Mutating a nanobody against an mRNA interferase

The binder covers a patch of strands and neighbouring loops on an mRNA interferase from Bacteria candidate phyla, a surface mixing basic, polar and hydrophobic side chains. Every structure and outcome here is computed, and none is measured.

Target: MNDFDSWNILKQKIHARSSAFGLYANSGDVWIASLGQNIGVEQNGKGINFARPVLIVSKFNSQMVWVVPLSTKQKKVDFYFNFVDPYKQPNSLILAQLRLISTKRLKRKIYKLPKNQLDDIKNRLKTYL

Starting nanobody: QVQLVESGGGSVQAGGSLRLSCAASGNISSIEVMGWFRQGPGKEREGVASILTGDDFTYYTDSVKGRFTISQDNAKNTIYLQMNSLKPEDTAMYFCAGLEDPNPYNMKPSEWNYWGRGTQVTVSS

A model of the two together, with the target as the first chain:
Amino acid sequence: MNDFDSWNILKQKIHARSSAFGLYANSGDVWIASLGQNIGVEQNGKGINFARPVLIVSKFNSQMVWVVPLSTKQKKVDFYFNFVDPYKQPNSLILAQLRLISTKRLKRKIYKLPKNQLDDIKNRLKTYL
Amino acid sequence: QVQLVESGGGSVQAGGSLRLSCAASGNISSIEVMGWFRQGPGKEREGVASILTGDDFTYYTDSVKGRFTISQDNAKNTIYLQMNSLKPEDTAMYFCAGLEDPNPYNMKPSEWNYWGRGTQVTVSS
């Protein structure tokens, strides 16, 4: 079974469940989320759960958030925001991969970024708009 | 139901390298994080490194950062620990472990669900 077929099965399960984390998810949070199997350069999740850490940049309501994915690789390109996480690990945000997700995709909160760092990230995102 | 089988342990001199492997088999679909723990003589089991099975997102404890590298081969359901610049204090029984909770920063042994039998690493000065 290829990753598209496997994701389609998991996607239907995710769609059918309630959004248990929608009330608890907030801007600045980093969560594990099921991003799925997507197209071309669009960010995929990996493994059987198609998951990847994401930063919640904006929360619109308990069902809908804008997120950017995290990577453990740091790069010197305009759309990478390199930082050190609260666990002293070098990380980056792939700002060009900003997207809407349903809070049904959220699996577990890992940590919350400091407010000033979140503000810096938002200011960088504004430069692309 | 879940089996985790470590290999690659042994004895090396300080400054040397070893590569550990852990093959996972059975009903592994619930495992969100794989990792390595170790237990030295007279010490409690402590975390070493972890990797998110859905992603190459990794975490390392401070004592091994820059010296150890965790990696995975999802096609073989296998994780690896490349151990470089080994020190006598790295001497321990090394355990492969699986975690159902998708939190690679969780290094609390009591919260991990599946365990291998361990492989001994001995680093002589």

Numbering is sequential along each chain, not by an antibody scheme. Each round mutates the incumbent, the best binder so far.

1. Problem: Binder G54, in CDR2, forms a backbone hydrogen bond with target K46. In which direction is G54S predicted to push binding? Solution: Downward, so the starting design stays. The variant cannot be placed reliably, and the contacts do not explain why serine fares poorly in this background.

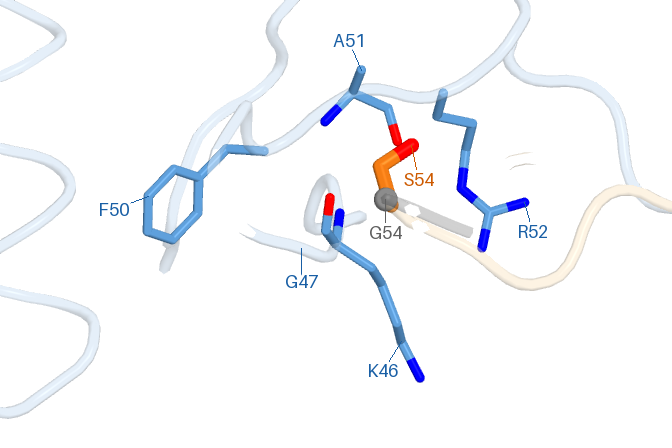
G54S overlaid on the incumbent's pose near target K46 and A51, with the old side chain gray, the new orange and target residues blue. Throughout, dashed lines are the polar contacts of just the one model drawn; some don't hold up in repeat predictions, and the text doesn't count them.

2. Problem: Binder T58 (CDR2) grazes target T72 and Q89, while D101 (CDR3) salt-bridges target R108. Is T58L with D101K predicted to enhance binding? Solution: No, to reduce it. No dependable pose emerges. Lysine facing arginine may turn attraction into repulsion, though T58L could also contribute.

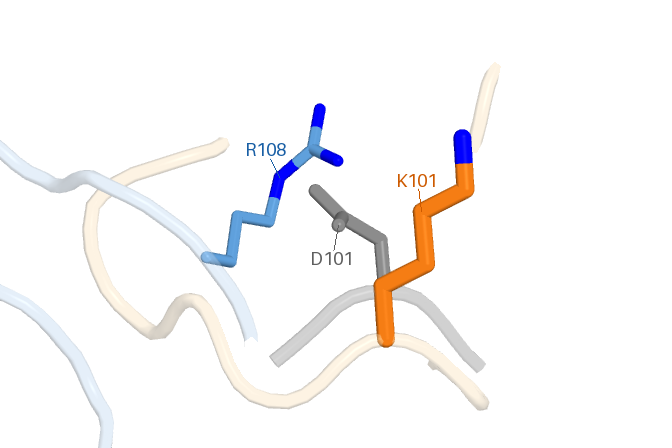
D101K beside target R108.

3. Problem: Binder L52 (CDR2) rests on target I32 and P53, and P102 (CDR3) on target I32, K107 and R108. Following L52M and P102D, how does predicted binding compare with the incumbent's? Solution: It is worse, and the pose is uncertain. Aspartate may suit the greasy I32 poorly, but the two mutations cannot be separated.

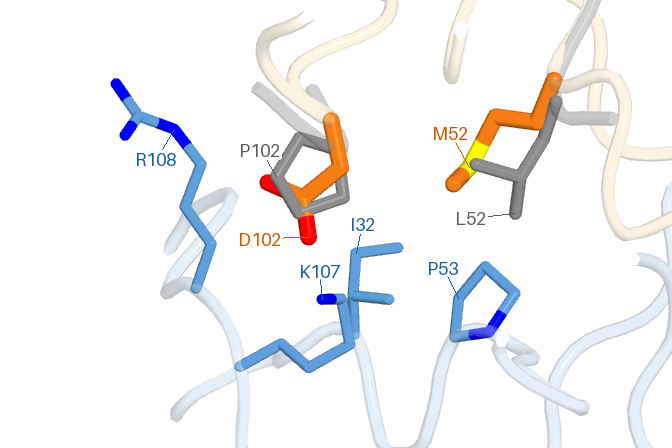
L52M and P102D with target I32, P53, K107 and R108.

4. Problem: Binder E32 (CDR1) hydrogen-bonds to target N49 and salt-bridges K107, while binder D55 (CDR2) salt-bridges target R52. How would modelled binding shift with E32M and D55K? Solution: It would likely weaken. The complex is not modelled convincingly. One possible cause is the new lysine among the target's basic K46 and R52.

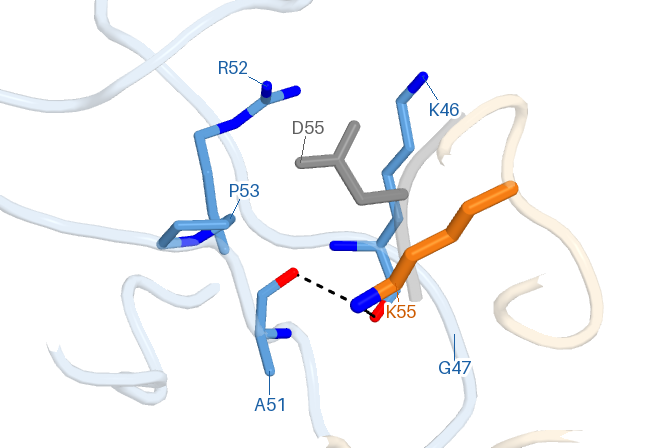
D55K near target K46 and R52.

5. Problem: Binder G54 bonds to target K46's backbone, and Y59 (CDR2) lies against target Y87 and Q89. Is the G54F, Y59F variant expected to keep, gain or lose binding? Solution: Likely to lose it. Its placement is unresolved. A phenyl ring at 54 may crowd the target loop, although losing Y59's hydroxyl could matter too.

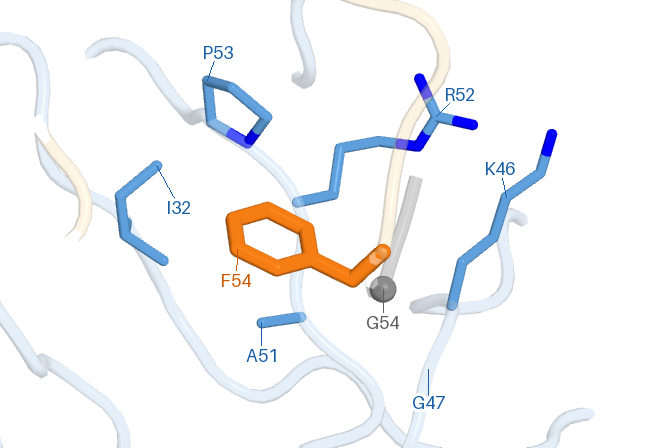
G54F near target K46, A51 and R52.

6. Problem: Binder E32 makes polar contacts with target N49 and K107. Assume E32W is introduced. Is binding predicted to drop? Solution: No, it is predicted to rise, and E32W joins the incumbent. Tryptophan lies against target I32, N49, A51 and K107, and this broad packing apparently outweighs the lost salt bridge and hydrogen bond. Elsewhere, binder N103 reaches target I110, while binder G54 loses its backbone bond.

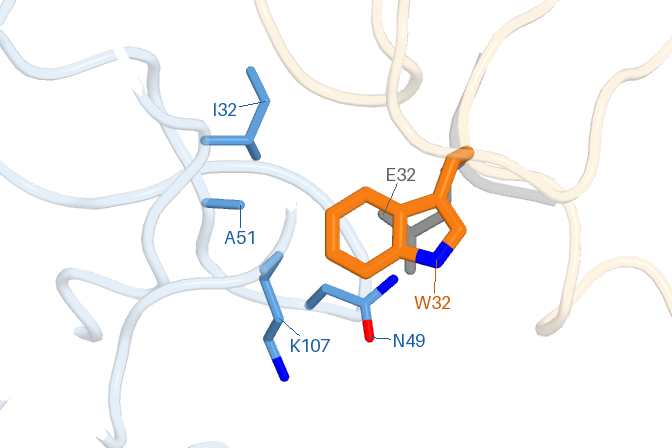
E32W with target I32, N49, A51 and K107.

7. Problem: Binder G54 now only brushes target K46 and G47, while D55 touches target K46 and salt-bridges R52. In which direction do G54S and D55S push predicted binding? Solution: Sharply upward, and both are kept. S54 restores the backbone bond to target K46, hydrogen-bonds to A51's backbone and packs against N49 and A51. S55 rests on target R52, and binder D56 gains a salt bridge to target K46. G54S alone lost in round 1, so its value seems to depend on W32, S55 or both.

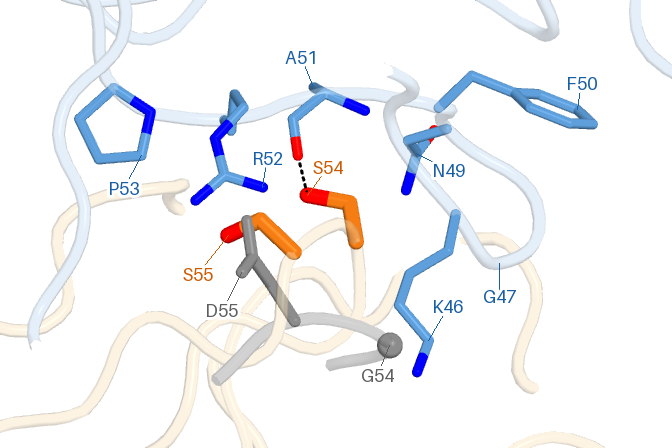
G54S and D55S with target K46, N49, A51 and R52.

8. Problem: Binder Y59 now just skims target Y87 and Q89. Is Y59I predicted to enhance binding? Solution: No, binding is about unaltered, and tyrosine stays. Isoleucine packs against target Q89, while binder T58 loses its backbone hydrogen bond to that residue. The changes may offset each other, and a ring seems dispensable here.

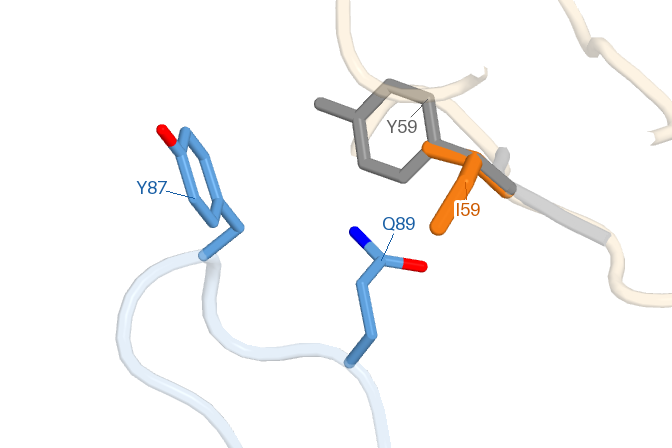
Y59I beside target Y87 and Q89.

9. Problem: Binder Y105 (CDR3) hydrogen-bonds to target D85 and nestles against D85, Y87, I110 and Y111. Following Y105H, how does predicted binding compare with the incumbent's? Solution: It is much worse. Histidine keeps target Y87 and Y111 but loses D85 and I110, probably because it is too short to span the site. A new salt bridge from binder D62 to target K88 does not compensate.

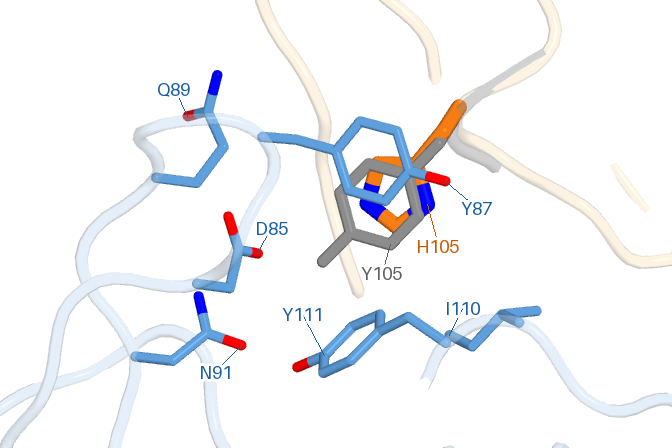
Y105H with target D85, Y87, I110 and Y111.

10. Problem: Binder S54 hydrogen-bonds to the backbones of target K46 and A51, and D56 (CDR2) salt-bridges target K46. How would modelled binding shift with S54R and D56S? Solution: It would likely weaken greatly. No trustworthy pose results. Adding a bulky cation and removing an acid could each be unfavourable beside this basic loop.

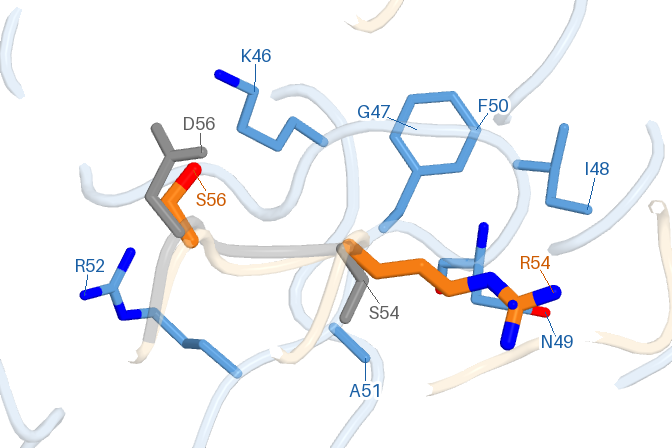
S54R and D56S overlaid on the incumbent's pose near target K46, A51 and R52.

11. Problem: Binder S55 leans on target R52, and T58's backbone bonds to target Q89. Is the S55W, T58V variant expected to keep, gain or lose binding? Solution: Likely to lose a great deal. Its position on the target is doubtful. Valine retains the same backbone groups, so tryptophan's bulk is the likelier, though unproven, cause.

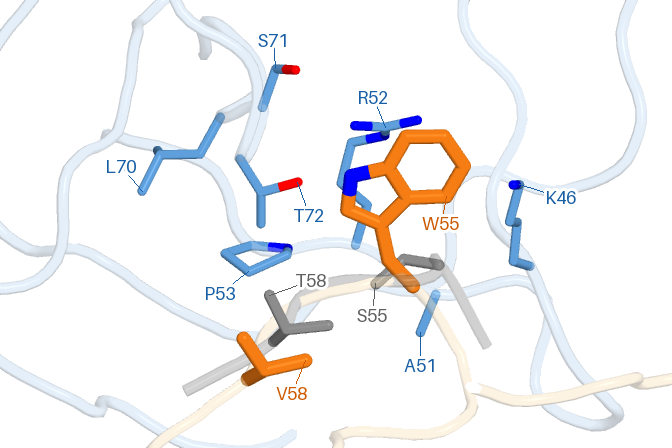
S55W and T58V near target R52, P53 and T72.

12. Problem: Binder Y59 lightly contacts target Y87 and Q89. Assume Y59D is introduced. Is binding predicted to drop? Solution: Yes, steeply, and no reliable complex is modelled. Since isoleucine is tolerated, the site may need nonpolar bulk or resist a partly buried charge.

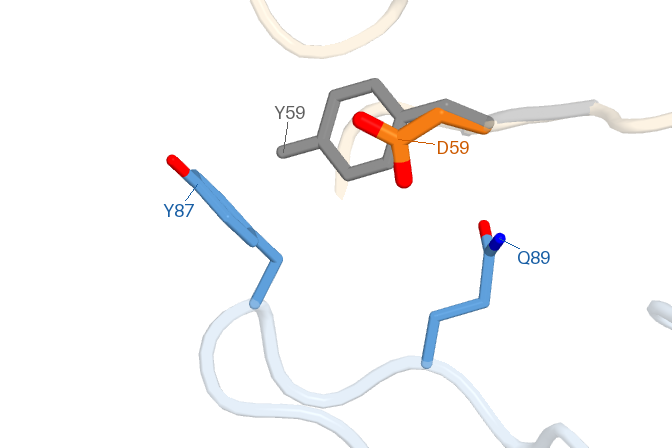
Y59D overlaid on the incumbent's pose beside target Y87 and Q89.

13. Problem: Binder D101 salt-bridges target R108, and N103 (CDR3) touches target I110. In which direction do D101E and N103S push predicted binding? Solution: Far downward, with no settled pose. Charge is preserved, so glutamate's extra length or serine's shorter reach may be responsible.

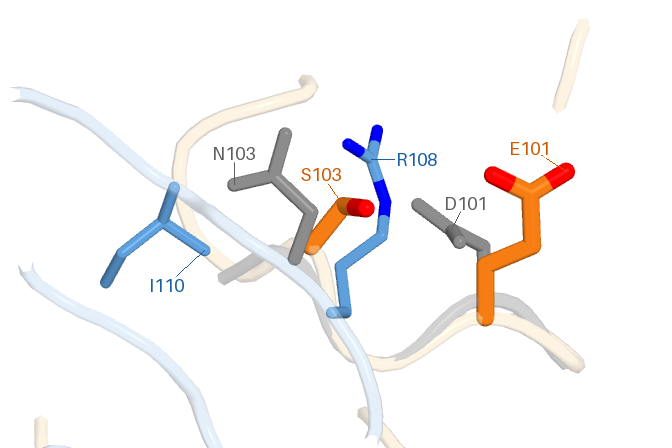
D101E and N103S overlaid on the incumbent's pose beside target R108 and I110.

14. Problem: Binder F57 (CDR2) sits against target P53, L70, T72 and N91. Is F57S predicted to enhance binding? Solution: No, to reduce it severely. The variant lacks a credible placement. Serine presumably leaves this partly hydrophobic patch uncovered, suggesting that the ring is an anchor.

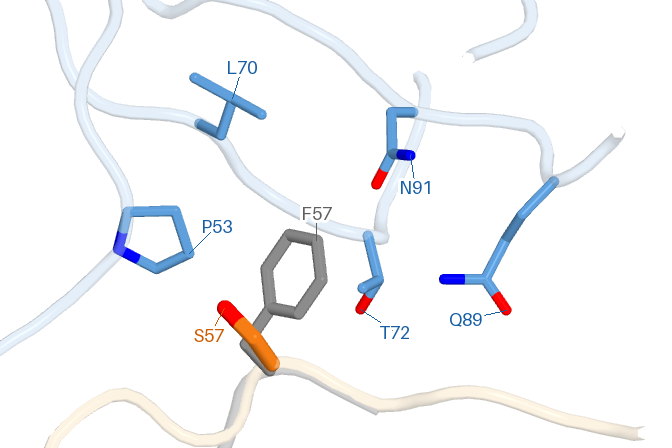
F57S overlaid on the incumbent's pose near target P53, L70, T72 and N91.

15. Problem: Binder Y59 grazes target Y87 and Q89, and D101 pairs with target R108. Following Y59L and D101W, how does predicted binding compare with the incumbent's? Solution: It is far worse, and the pose is indeterminate. Leucine resembles the tolerated isoleucine, so suspicion falls on trading the salt bridge for a large ring.

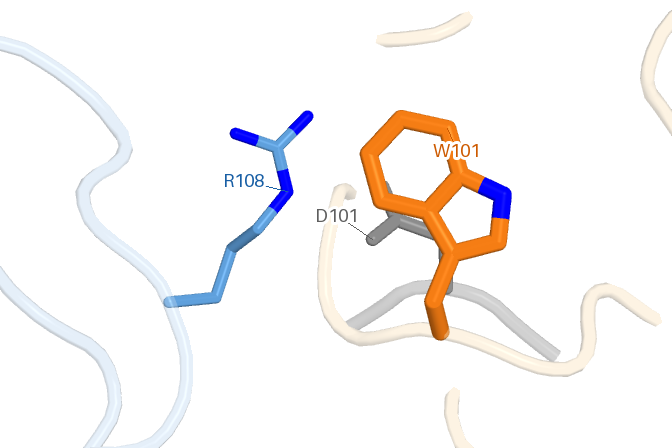
D101W overlaid on the incumbent's pose beside target R108.

16. Problem: Binder S29 (CDR1) scarcely reaches target I48, and S55 rests on target R52. How would modelled binding shift with S29N and S55A? Solution: It would probably strengthen, and both are kept. N29 packs against target I48 and A55 still meets R52, while binder D56 loses its packing on target K46 but keeps the salt bridge. Asparagine's reach or alanine's nonpolar methyl may help, but neither is tested alone.

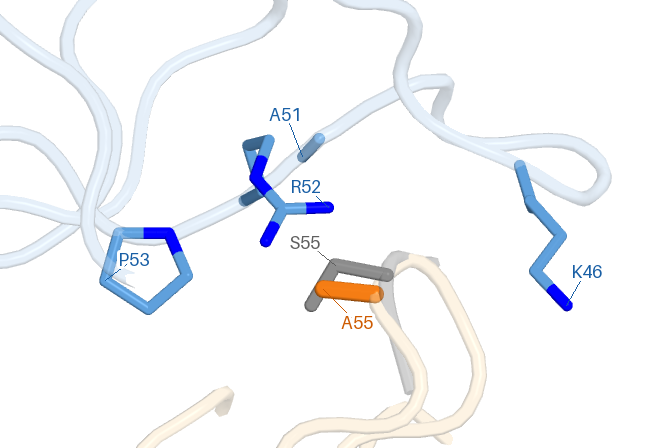
S55A near target K46 and R52.

17. Problem: Binder Y59 contacts target Q89, and P102 lies against target I32 and R108. Is the Y59T, P102Y variant expected to keep, gain or lose binding? Solution: Likely to lose heavily, so the incumbent stands. The pose is unreliable. Replacing proline may loosen CDR3, or threonine may offer too little nonpolar surface.

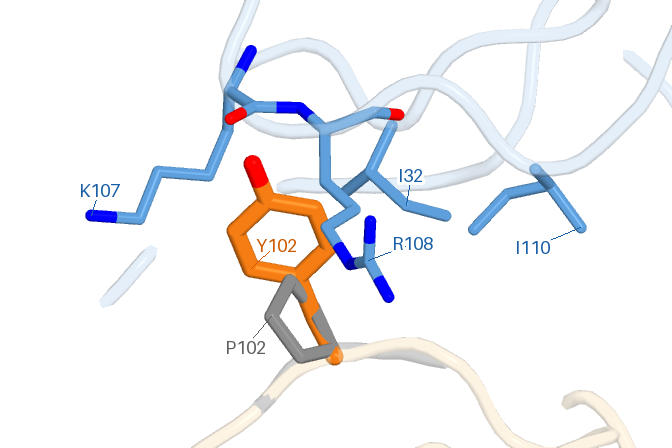
P102Y overlaid on the incumbent's pose near target I32, K107 and R108.

The best design comes from round 16 and carries S29N, E32W, G54S and D55A relative to the start. Its interface is modelled with confidence, and its predicted binding is far better than the starting nanobody's.

Final nanobody: QVQLVESGGGSVQAGGSLRLSCAASGNINSIWVMGWFRQGPGKEREGVASILTSADFTYYTDSVKGRFTISQDNAKNTIYLQMNSLKPEDTAMYFCAGLEDPNPYNMKPSEWNYWGRGTQVTVSS

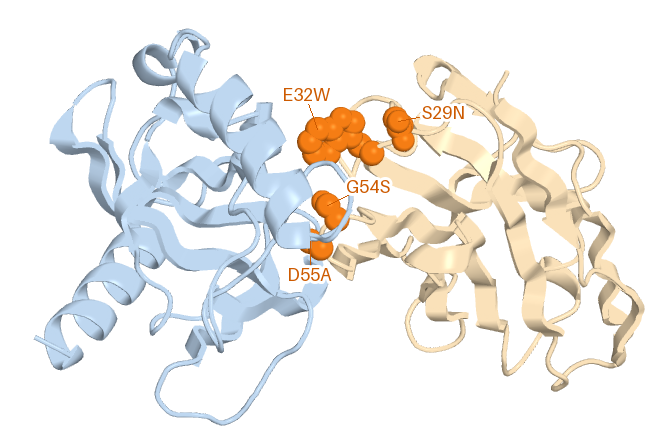
The final complex, with the target pale blue, the binder pale orange and side chains differing from the start as orange spheres.

For this target, the predictions favor three binder aromatics, each supported by a single mutation: W32 over target N49, A51 and K107; F57 on target P53 and L70; and Y105 bridging target D85 and the patch of Y87, I110 and Y111. Position 59 accepts tyrosine or isoleucine, but not aspartate.

On less direct evidence, they favor small binder residues at 54 and 55, with S54 bonding to the target backbone once W32 and a small, neutral residue 55 are present. They also favor aspartates at binder 56 and 101, facing target K46 and R108, along with N29 on target I48, L52 on P53, P102 on I32 and N103 on I110. They argue against shrinking the aromatics at 57 and 105, adding bulk at 54 or 55, and placing positive charge opposite the target's lysines and arginines.